Reshaping a nanobody against a GyrI-like protein from Apibacter

A tryptophan on one helix was the landmark of the binding site on this target, a GyrI-like domain-containing protein from Apibacter. A glutamate sat next to it, and a tyrosine lay one turn along.

Target sequence: MKNLETIQEFSIIGISVRTNNTDNNASVDLGVLWERFYLENIRNQITNRISEDIYCVYTDYASDYKGEYTAIIGYKVDSIDFIPDGMTSCSISQGNFLKYNLKGNIASVASVWQKIWAEDSVLNREYSADFDVYKSISTDIDHIDMDVFVAVSLR

Starting nanobody: QVQLVESGGRLVQTGGSLRLSCAASGDTSGVFAYGWFRQAPGKEREFVAAIFVYLGGTYYADSVAGRFTISRDNAKNTVALQMNSLKPEDTAIYYCAASEFGPHLEAYDYWGQGTQVTVSS

All structures and outcomes here came from computational prediction, and none was measured in an experiment. Residues are numbered sequentially along each chain, not by an antibody scheme.

At the start, the nanobody's CDR2 loop lay against that helix and hydrogen-bonded through its backbone to target Glu35. Phe32 of CDR1 rested on target Trp34, and CDR3 reached from target Tyr38 across to Ile106 and Tyr134. Each variant was made from, and compared with, the best design so far, called the template.

The first variant carried F101S, replacing a CDR3 phenylalanine that lay against target Ile106 and Tyr134. It was predicted to bind worse. The nanobody could no longer be placed reliably, perhaps because serine was too small and polar to cover those hydrophobic side chains.

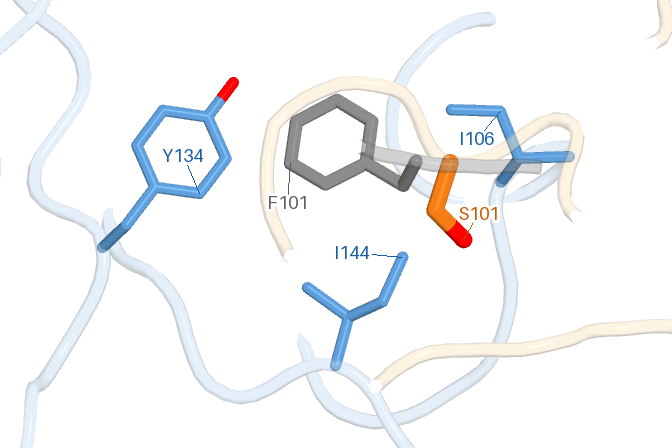
F101S near target Ile106, Tyr134 and Ile144, with the old side chain gray, the new one orange and target residues blue. These views use one predicted model apiece and draw its polar contacts as dashes; the text goes by what most predictions agree on, which may be fewer bonds.

G102Y and L105I came together in CDR3, where Gly102 grazed target Trp34 and Tyr38, and Leu105 leaned on that same tyrosine. This was a better predicted binder and became the template. Tyr102 packed against target Trp34 and made a backbone hydrogen bond to Tyr38, which binder Ile105 only brushed. The added ring was the likelier source of the gain, although the changes were not separated.

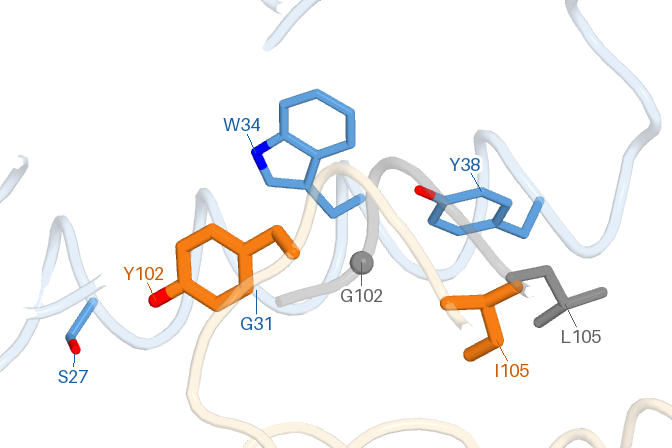
G102Y and L105I beside target Gly31, Trp34 and Tyr38.

Y102M exchanged that ring on target Trp34, while Y108D replaced a tyrosine that scarcely reached target Ile141. The pair was predicted to bind more weakly. Met102 kept the Trp34 contact and the backbone bond, and Asp108 had no lasting partner. A flexible chain may have covered tryptophan less well than a ring, but the aspartate could also have contributed.

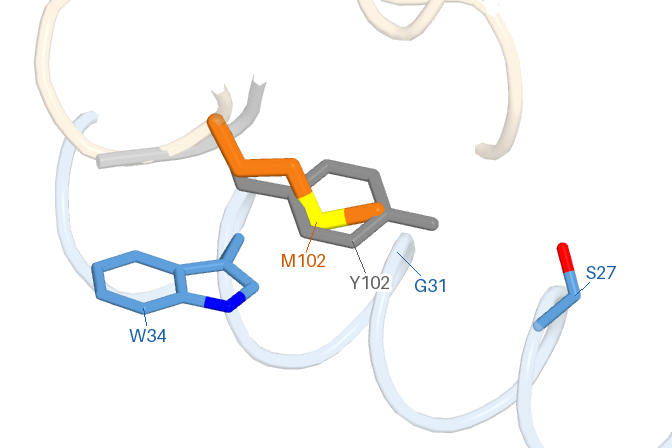
Y102M with target Ser27, Gly31 and Trp34.

F52S altered a CDR2 residue spanning target Glu35, Tyr38 and Leu39, and came with Y102G at the Trp34 contact. Predicted binding was far worse, and no dependable arrangement of the complex emerged. Stripping aromatic side chains from both loops probably left too little surface against the helix.

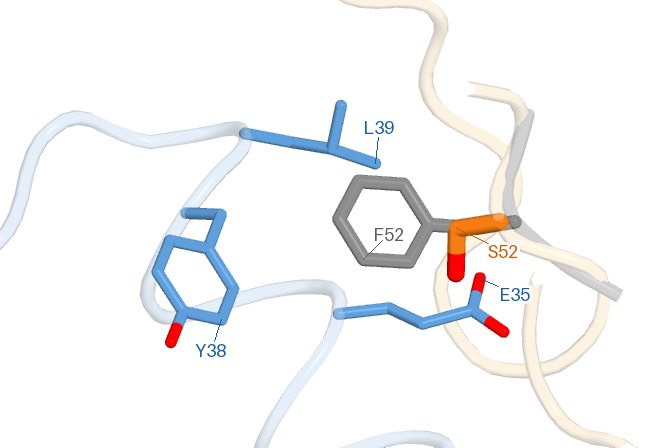
F52S, with the variant laid onto the template's pose, near target Glu35, Tyr38 and Leu39.

The next variant combined Y54H and P103W. Binder Tyr54 lay along target Val28, Gly31, Val32 and Glu35, while binder Pro103 touched target Trp34 and Tyr134. The variant was predicted to bind more tightly, and both changes were carried forward. Trp103 kept the proline's partners and reached further, to target Gly104, Asn105, Ile106, Val109, Ile144 and Met146. Binder Glu100 also gained hydrogen bonds to target Asn105 and the Ile106 backbone, whereas His54 lost touch with target Val28. The large indole appeared to fill a mostly hydrophobic pocket that proline had only bordered.

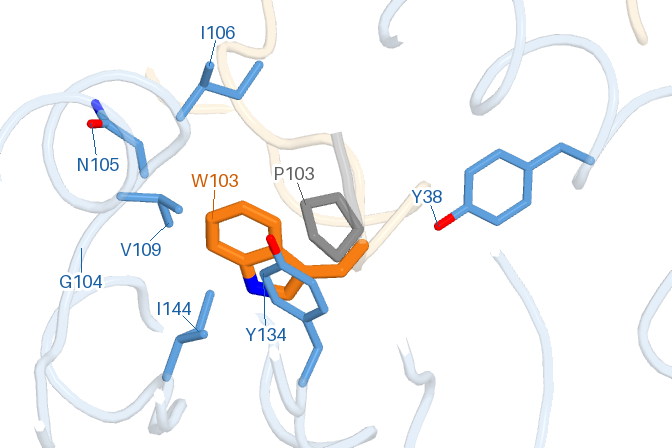
P103W among target Tyr38, Ile106, Val109, Tyr134 and Ile144.

Y102V was paired with D109G. By now binder Tyr102 touched target Gly31, Trp34 and Ile106, and binder Asp109 just skimmed target Ile141. The result was a poorer predicted binder. Val102 held on to target Trp34 and the backbone bond to Tyr38 but not to Gly31 or Ile106, and binder Glu100 lost its backbone bond. Valine's shorter reach could explain this, as could a loop loosened by glycine.

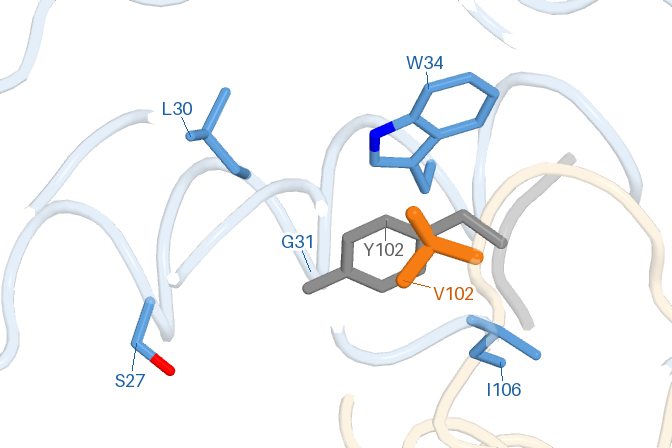
Y102V beside target Leu30, Gly31, Trp34 and Ile106.

G57S changed a CDR2 glycine at the fringe of target Glu35 and Leu39, and I105L restored the original residue at a position resting on target Tyr38. Predicted to bind better, this variant became the template. Ser57 hydrogen-bonded to target Glu35 through both backbone and side chain, and Leu105 stayed on target Tyr38. The extra bonds to the carboxylate plausibly outweighed some lost packing by binder Phe52 and a lost backbone bond from binder Trp103.

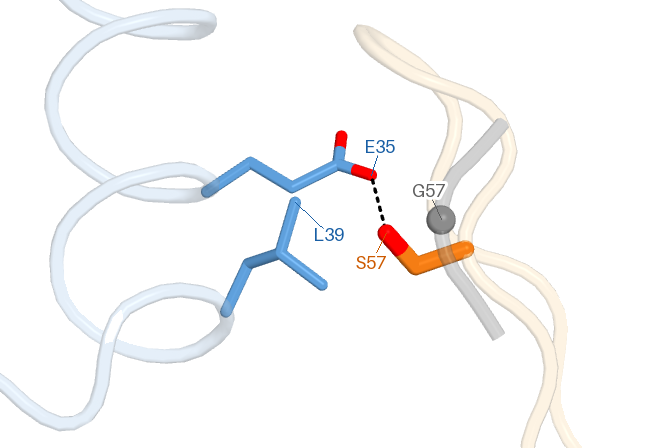
G57S next to target Glu35 and Leu39.

W103P put proline back in place of the tryptophan lodged between target Trp34, Val109 and Met146, while A107H replaced an alanine on target Ile141. Together they were predicted to bind worse. The nanobody shifted, Pro103 packed only against target Trp34 and Tyr134, and His107 met target Asp142. Emptying the pocket was the probable cost, though the histidine may have helped displace the loop.

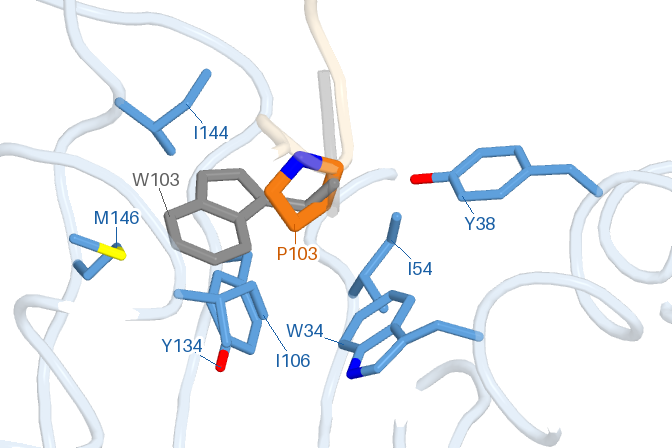
W103P among target Trp34, Tyr38, Ile106, Tyr134 and Met146.

L55Q was a single change to a CDR2 leucine lying on target Val32 and Glu35. It gave a far poorer predicted binder. Gln55 kept the same partners, so its own contacts did not explain the size of the drop. Binder Gly56 and Ser57, however, lost their backbone bonds to target Glu35, suggesting that a polar amide against the valine unsettled the turn.

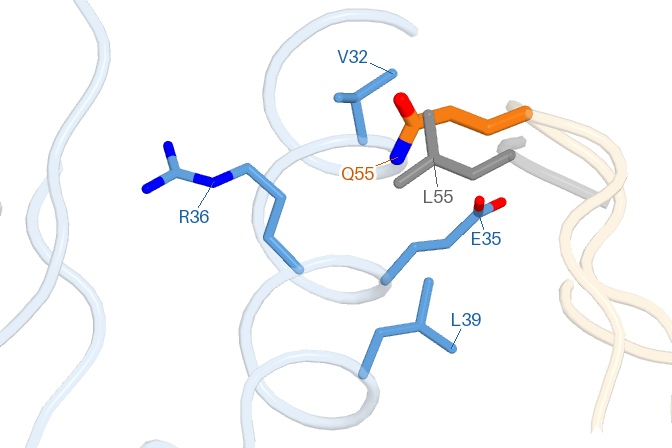
L55Q with target Val32, Glu35, Arg36 and Leu39.

Y102S, also made alone, replaced the ring that touched target Trp34 and Ile106. This variant was predicted to bind far more weakly and had no trustworthy docked position. Since serine also carries a hydroxyl, the tyrosine's value seemed to lie in the size and reach of its ring.

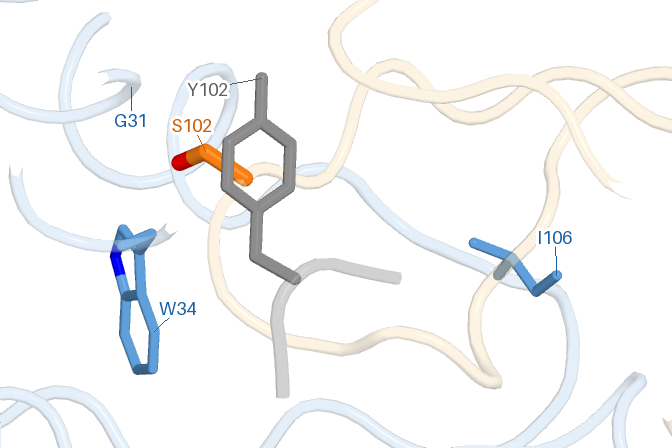
Y102S near target Gly31, Trp34 and Ile106.

Y110D changed a binder tyrosine in only glancing contact with target Asn105. Predicted binding stayed about the same, and the template was kept. Asp110 made no consistent contact, and binder Asp109 lost its hydrogen bond to target Asn105 while binder Trp103 regained one to target Tyr38. The position was apparently too peripheral to matter much.

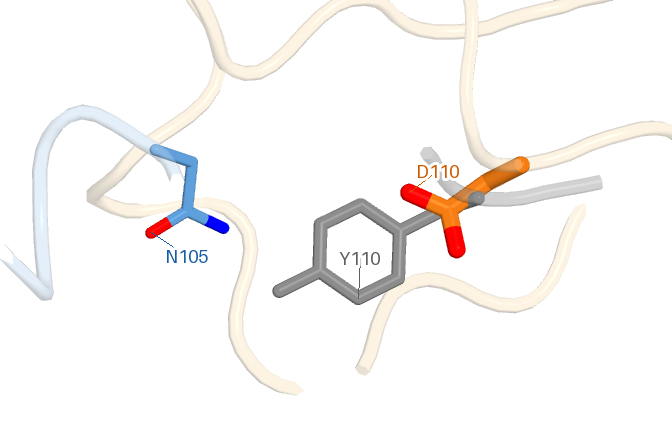
Y110D beside target Asn105.

W103G removed the side chain in the pocket by target Val109 and Met146, and E106G removed one that hardly met target Thr139. The variant was predicted to bind far worse. Gly103 made only a backbone bond to target Tyr38, and binder Gly56 and Ser57 let go of target Glu35. The vacant pocket probably accounted for most of the loss, with added loop flexibility another possible cost.

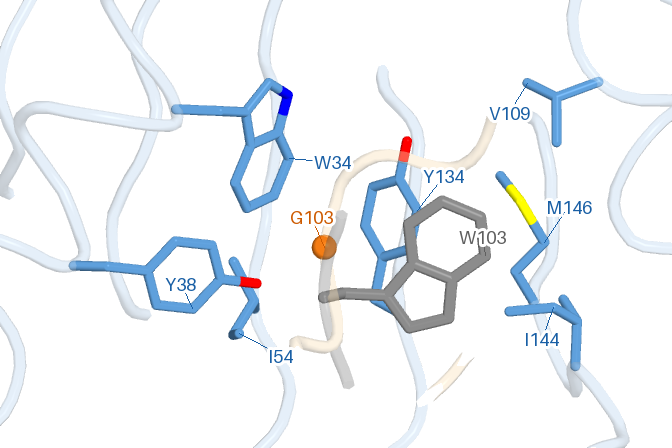
W103G among target Trp34, Tyr38, Val109, Tyr134 and Met146.

H54Y returned tyrosine to a position where histidine touched target Gly31 and Val32 and bonded through its backbone to Glu35. It was predicted to bind more tightly and was adopted as the template. Tyr54 kept those contacts and added packing against target Glu35, presumably because the larger ring covered more of the helix. This also suggested that the earlier gain from Y54H with P103W had come from the tryptophan.

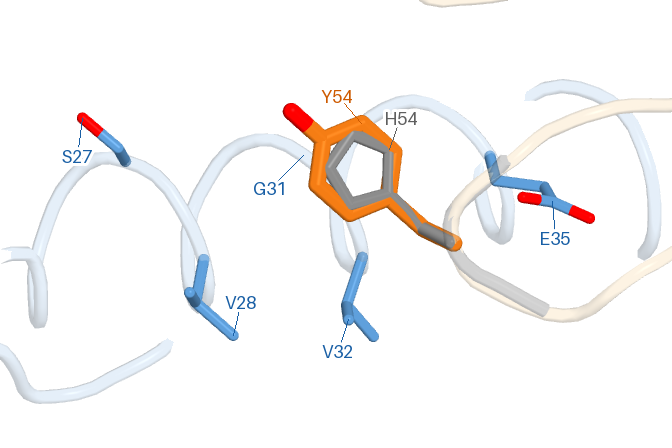
H54Y along target Val28, Gly31, Val32 and Glu35.

F32M and L105Q changed neighbours of target Tyr38, with binder Phe32 also touching target Trp34 and Glu35. A far poorer predicted binder resulted, and its placement on the target was uncertain. Loss of hydrophobic cover around the tyrosine was a reasonable explanation, but neither change could be singled out.

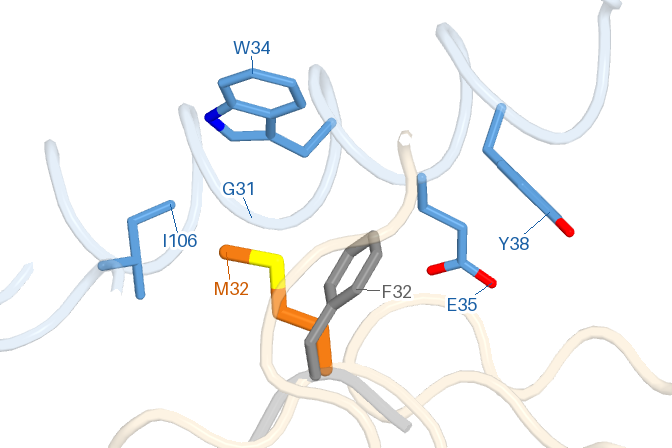
F32M beside target Gly31, Trp34, Glu35 and Tyr38.

S57G took away the serine bonded to target Glu35, and Y102N replaced the ring on target Trp34 and Ile106. This combination was predicted to bind far more weakly. Gly57 lost the serine's bonds, Asn102 kept target Trp34 but not Ile106, and binder Glu100 came away from target Asn105 and Ile106. Both loops seemed to have been weakened at once.

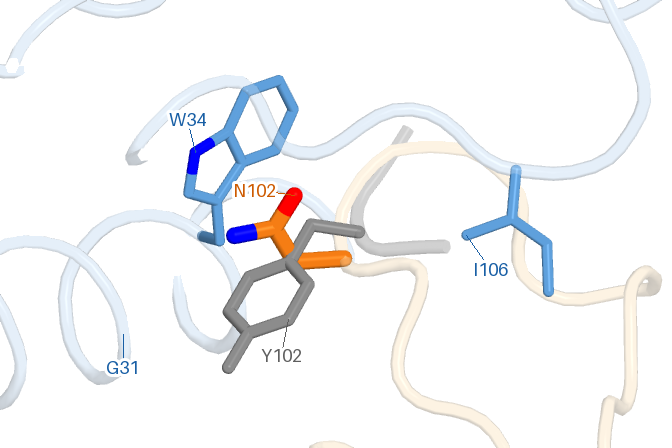
Y102N with target Gly31, Trp34 and Ile106.

Y54N altered the ring lying on target Gly31, Val32 and Glu35, and A107E the alanine against target Ile141. The variant was predicted to bind far worse. Asn54 kept its neighbours and added a hydrogen bond to target Glu35, but binder Gly56 and Ser57 lost theirs. Glu107 only brushed target Ile141 and Asp142. The asparagine may have disrupted the existing bonds, and the new glutamate may have been repelled by the aspartate.

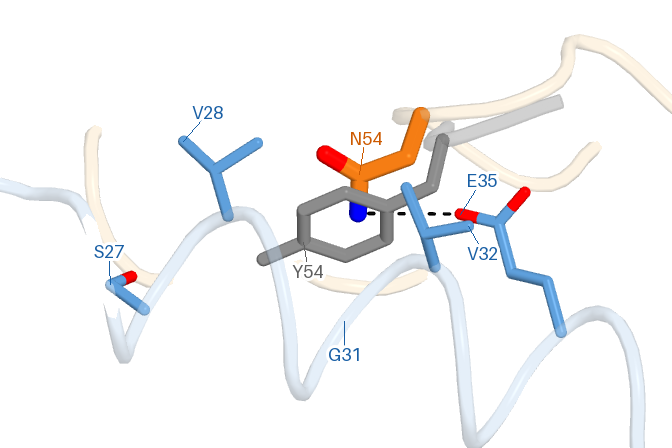
Y54N along target Val28, Gly31, Val32 and Glu35.

The best design overall was the template left by H54Y. It differed from the start by G57S, G102Y and P103W, and was a far better predicted binder with a confidently modelled interface.

Final nanobody: QVQLVESGGRLVQTGGSLRLSCAASGDTSGVFAYGWFRQAPGKEREFVAAIFVYLGSTYYADSVAGRFTISRDNAKNTVALQMNSLKPEDTAIYYCAASEFYWHLEAYDYWGQGTQVTVSS

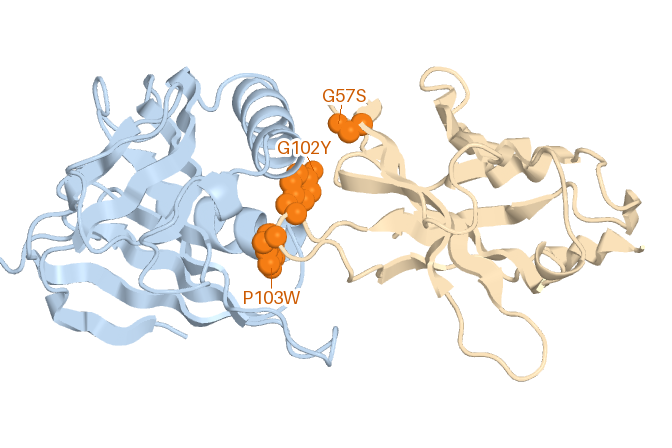
The whole final complex, with the target pale blue, the binder pale orange and side chains that differ from the start as orange spheres.

In CDR3, the predictions favored large aromatic side chains: Trp103 in the pocket lined by target Trp34, Ile106, Val109, Tyr134 and Met146, Tyr102 across target Trp34 and Ile106, and Phe101 against the neighbouring target loops. In CDR2, they favored Tyr54 and a hydrophobic Leu55 over target Val32, with the loop backbone and the Ser57 hydroxyl gathered around target Glu35. Binder Phe32, Phe52, Leu105 and a small Ala107 looked worth keeping, though the evidence came only from paired changes, while position 110 tolerated a charge. The predictions disfavored smaller or more polar replacements at the aromatic and leucine positions, even when the new residue touched the same partners or offered an extra hydrogen bond.